# Fitting a helical minibinder to pyruvate ferredoxin oxidoreductase

The site on this bacterial pyruvate ferredoxin oxidoreductase mixes aromatic and aliphatic side chains with arginines and exposed backbone. A binder must bury the nonpolar surface without leaving polar groups short of partners. The structures and affinities discussed here are all predictions, with no binding measurements behind them.

Target sequence: MKEIRIHARAGQGAITTAYLLALTYFKEGMYPYAFPHFGAARMGAPMNAFVRIDSKPVRIRSQIYEPDYVIIVDSTLLRGYNCFSGLKEEGVALIDGKQGLEIPKLNAKQKVFVVPATEIALKTIGRPLGNTTLIGAFAAATGQIKLETLMEVVRARFSGRALEGNIQAIQQGYDFIKNSNK

Starting binder, 66 residues: SDEEIEELLDDLFAAFMEWIRRRGRDASAEEDRFDDALEKVKGYGDDDVREFYDVFRDLYEAYKRQ

The binder presents helices 1 and 3 to the target. Each variant is built from, and compared with, the current lead, initially the starting binder.

## The contact faces of helices 1 and 3

The first variant combines L to V at position 9 with I to L at position 20, and predicted affinity decreases. In helix 1, L9 grazes the target's I15, Y19 and P36, while I20 rests against target F26. The variant has no reliably modelled pose, and the two substitutions cannot be judged separately.

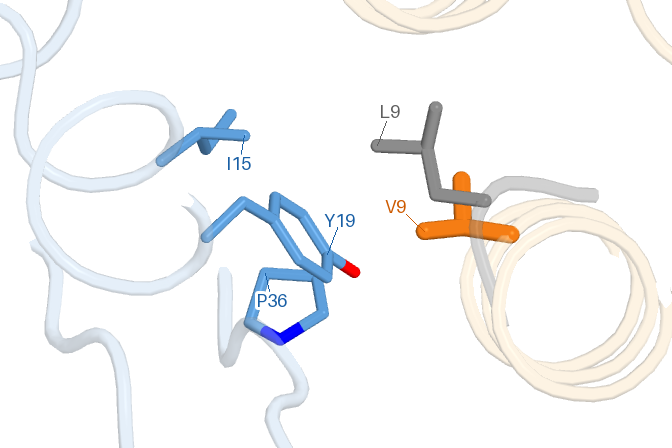
L to V at position 9 near target I15, Y19 and P36, with the old side chain gray, the new one orange and target residues blue. Throughout, dashed lines are the polar contacts of just the one model drawn; the text goes by what most predictions agree on, which may be fewer bonds.

With F to I at position 56, in helix 3, predicted affinity is essentially unchanged. Both side chains lie against target Y19, suggesting that an aromatic ring is optional here. Binder D48 and E51 gain contacts while D2 loses one, and the lead stays.

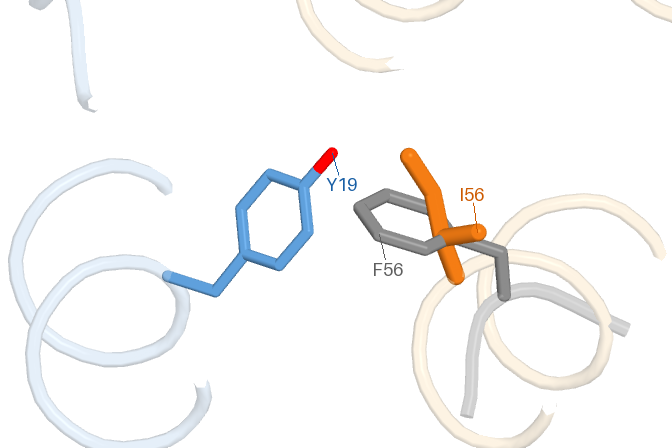
F to I at position 56, beside target Y19.

A to V at position 62 decreases predicted affinity. The alanine, late in helix 3, sits against target A156, and the valine variant cannot be placed with confidence. A branched side chain may be too bulky for so close an approach.

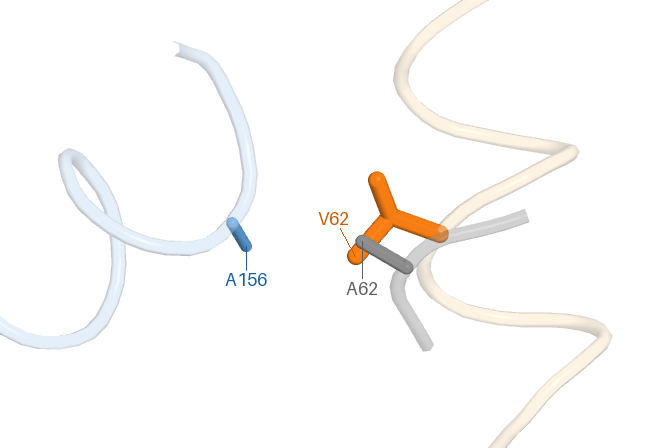
A to V at position 62, beside target A156.

Pairing L to Q at position 9 with D to K at position 58 decreases predicted affinity sharply and leaves the pose uncertain. Glutamine would bring a polar amide to the nonpolar patch that L9 skims. D58 lightly touches target A156 and R157, where lysine could meet charge repulsion. Either might be responsible.

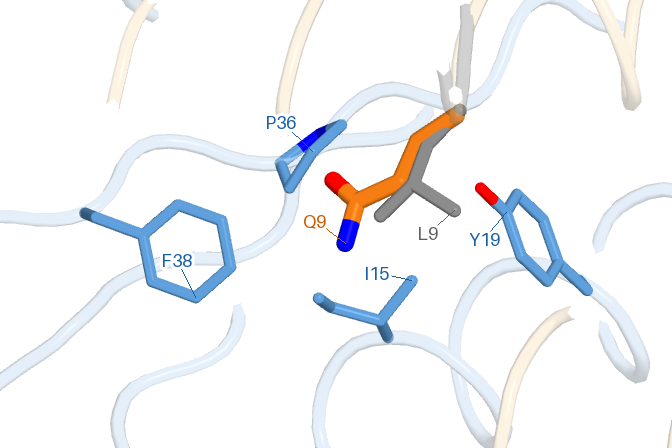
L to Q at position 9, laid onto the earlier design's pose, with target I15, Y19, P36 and F38.

For D to I at position 2 together with Y to K at position 63, predicted affinity decreases. D2 lies against target F38 and A41, and Y63 covers target A156 at the opposite end of the site. With no dependable pose for the variant, the loss cannot be traced to either.

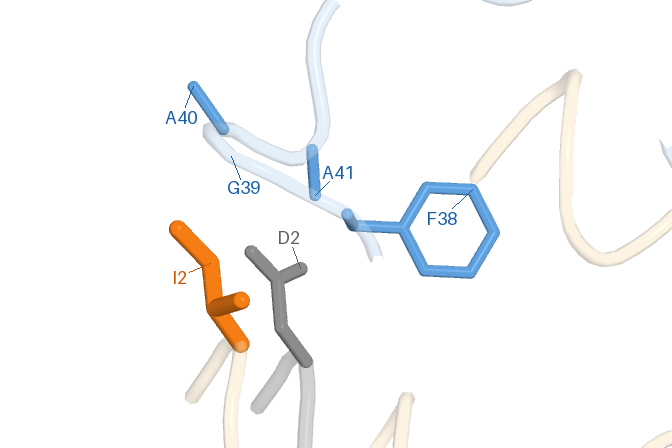
D to I at position 2, near target F38, G39, A40 and A41.

## The ends and middle of the interface

Predicted affinity increases with I to L at position 20 and D to H at position 48. Leucine keeps the contact with target F26. D48, early in helix 3, has no stable partner, whereas histidine reaches target M43, and binder M17 also gains target L23. The added packing may explain the gain, and both substitutions enter the current lead. That leucine is tolerated here casts suspicion on valine 9 in the first variant.

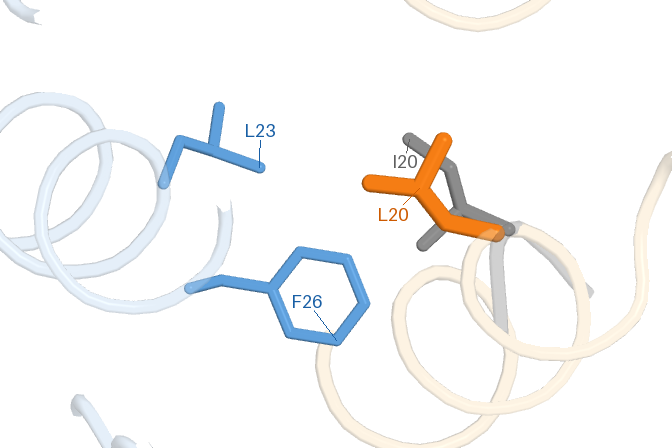
I to L at position 20, with target L23 and F26.

Next comes D to A at position 10, which increases predicted affinity. The aspartate, in helix 1, hydrogen-bonds to target Y33 and forms a salt bridge with target R61; alanine simply nestles against both. Binder E6 gains a hydrogen bond to target H37, the backbone of L9 gains one to target Y19, and F13 reaches target P32. Aspartate's polar bonds may not repay the cost of shedding its water, and alanine also favors a helix. The substitution is carried forward.

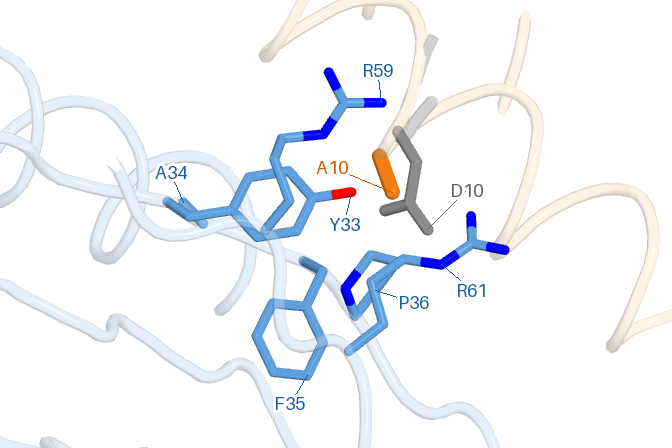
D to A at position 10, with target Y33, A34, F35, P36, R59 and R61.

When I to V at position 5 accompanies F to S at position 16, predicted affinity decreases steeply. I5 meets target F38 and F16 meets target L23, but no convincing pose emerges for the variant. Both substitutions remove nonpolar surface, a plausible shared cause.

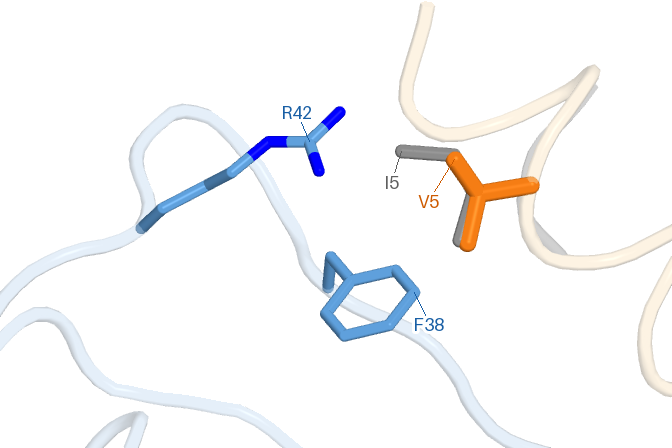
I to V at position 5, laid onto the earlier design's pose, with target F38 and R42.

## Helix 3 and the polar rim

D to A at position 58 brings a decrease in predicted affinity. Neither side chain holds a steady target contact, and binder R23 is no longer close to the like-charged target K27, which should if anything help. The contacts do not explain this result.

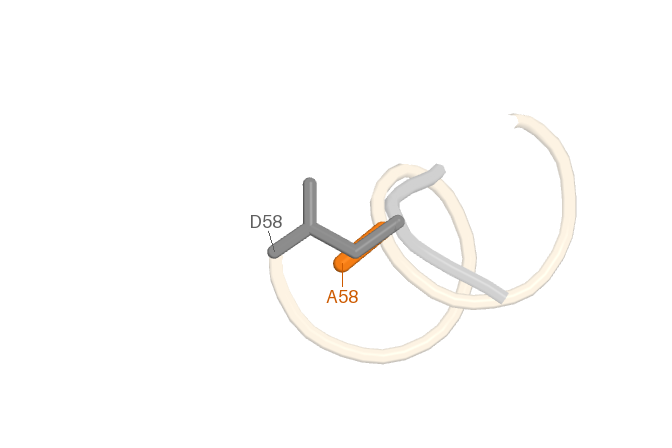
D to A at position 58, with no target residue close enough to be drawn.

V to T at position 55 leaves predicted affinity about level. Threonine has nearly valine's shape and, like it, leans on target R157, where a hydroxyl appears acceptable. The lead retains valine.

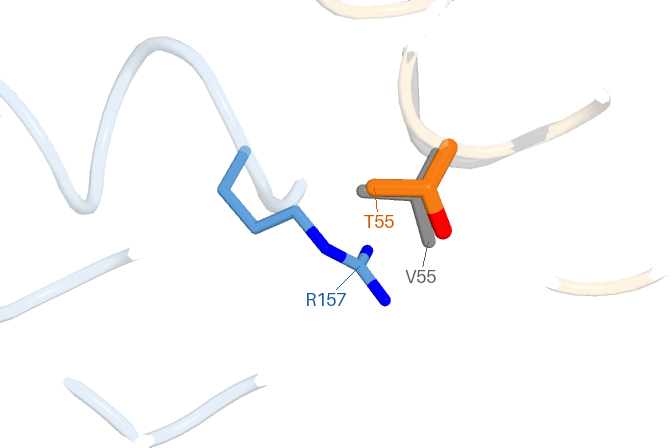
V to T at position 55, beside target R157.

Combining D to V at position 2 with D to R at position 54 makes no appreciable difference to predicted affinity. Valine gives up a salt bridge with target R42, keeps target F38 and adds target A41, perhaps an even trade. Position 54 stays clear of the target, and neither substitution is kept.

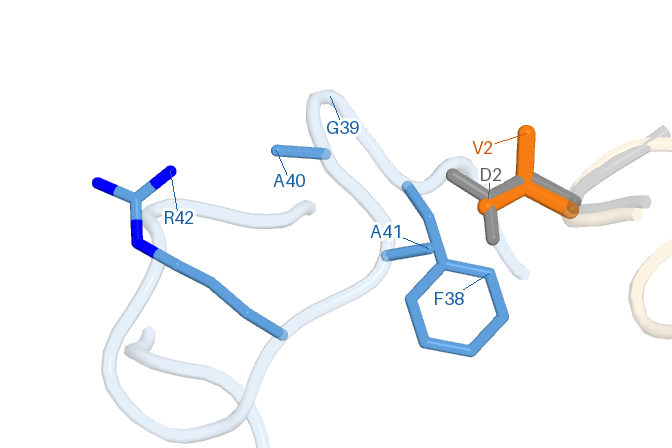
D to V at position 2, with target F38, G39, A40, A41 and R42.

## The start of helix 3 and the central patch

With D to N at position 46 and D to I at position 47, predicted affinity increases. Position 46, in the loop before helix 3, loses its slight touch on target R42, while the previously unengaged position 47 now brushes target A10. More changes next door, where binder H48 settles against target A10, I15 and F38. Meanwhile binder L9 loses its backbone hydrogen bond and F52 leaves target I15. Removing the two charges may let H48 seat better, and the pair joins the current lead.

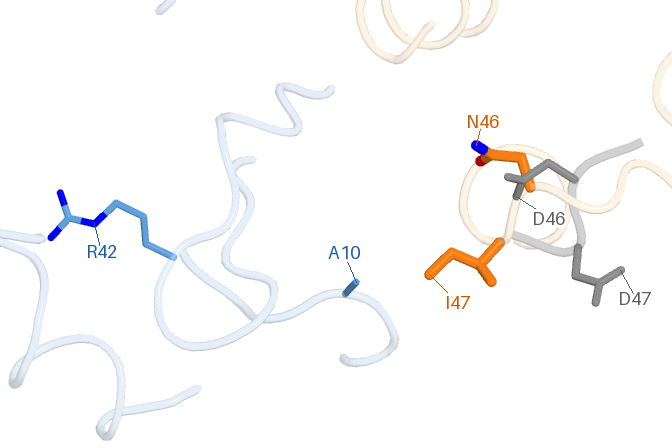
D to I at position 47 and D to N at position 46, with target A10 and R42.

On this new lead, V to T at position 55 decreases predicted affinity greatly. Valine now packs against target T16 as well as R157, whereas threonine only skims target Y19 and R157. Binder Y63 also loses target K27, though L9 gains target F38. Position 55 has probably become more enclosed, making the formerly harmless hydroxyl costly. Tolerance of a substitution depends on its surroundings.

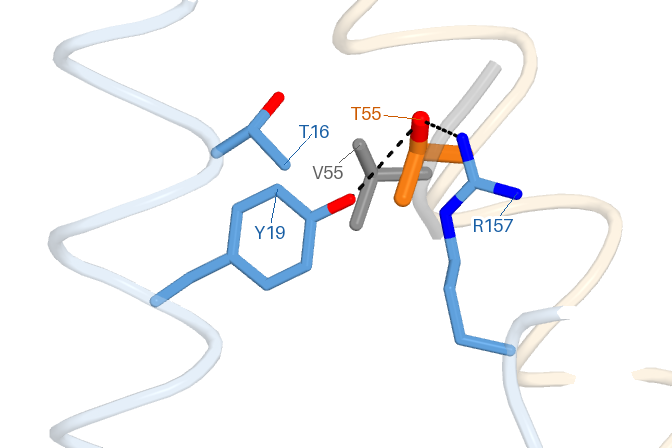
V to T at position 55, with target T16, Y19 and R157.

Predicted affinity holds roughly steady after D to E at position 11. The longer acid, in helix 1, trades a salt bridge with target R61 for one with target R59, and binder Y63 loses target K27. Either arginine seems to serve, and the lead keeps aspartate.

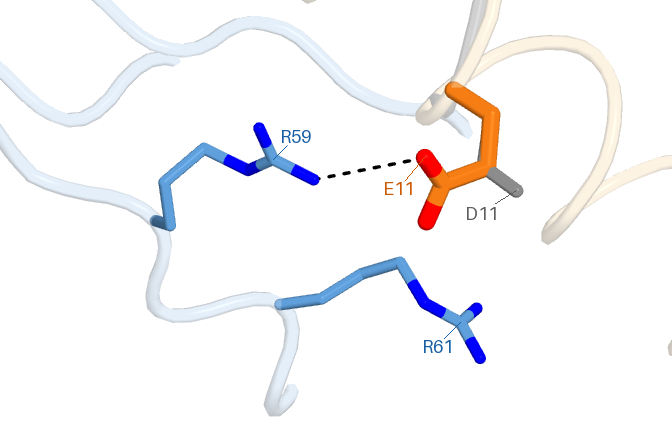
D to E at position 11, with target R59 and R61.

F to L at position 16 with M to I at position 17 causes a large decrease in predicted affinity. Leucine fails to reach target L23 as phenylalanine does. Methionine spans target L23, F26 and P32, but isoleucine retains only F26. Contacts elsewhere shift in both directions. This patch seems to need reach as well as hydrophobicity, although neither substitution is tested alone.

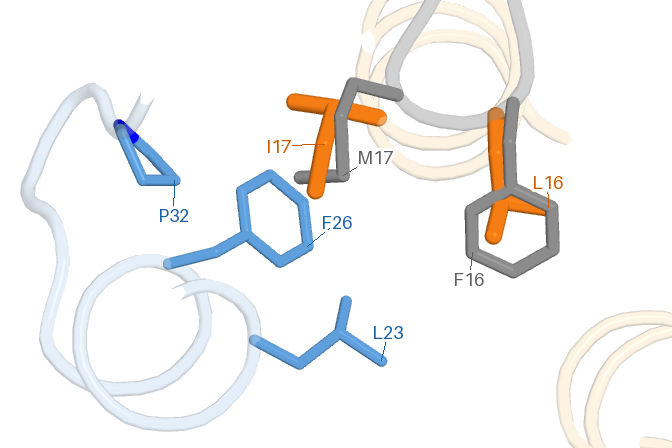
M to I at position 17 and F to L at position 16, with target L23, F26 and P32.

## The assembled interface

The best design carries D to A at position 10, I to L at 20, D to N at 46, D to I at 47 and D to H at 48. Its predicted affinity is far above the starting binder's, and its interface is modelled with confidence.

Final binder: SDEEIEELLADLFAAFMEWLRRRGRDASAEEDRFDDALEKVKGYGNIHVREFYDVFRDLYEAYKRQ

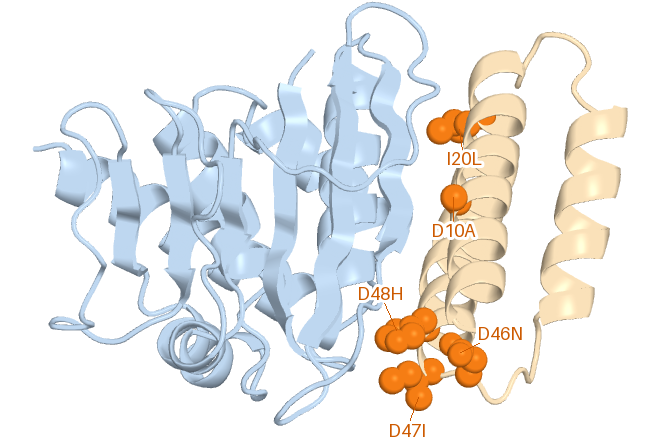
The final complex, with the target pale blue, the binder pale orange and side chains that differ from the start as orange spheres.

## What this target wants

The predictions favor a broad nonpolar face. In helix 1, binder F13, never varied, lies on target Y19, A22 and the P32 to A34 strand. Long side chains at 16 and 17 cover the target's L23 and F26 patch alongside L20, while I5 and L9 meet target F38 and P36. Position 10 does better with alanine than aspartate.

In helix 3, the models favor histidine at 48 with uncharged residues just before it, valine at 55, and a small alanine at 62. Binder F52 and either phenylalanine or isoleucine at 56 cover target Y19, and L59 bridges target L23, A156 and R157. Acids suit the rim: binder E6 bonds to target H37, E51 to target T16, D11 to target R61 and D58 to target R157.

The predictions argue against shortening the nonpolar side chains of helix 1, enlarging position 62, making an enclosed position 55 polar, or removing the acid at 58.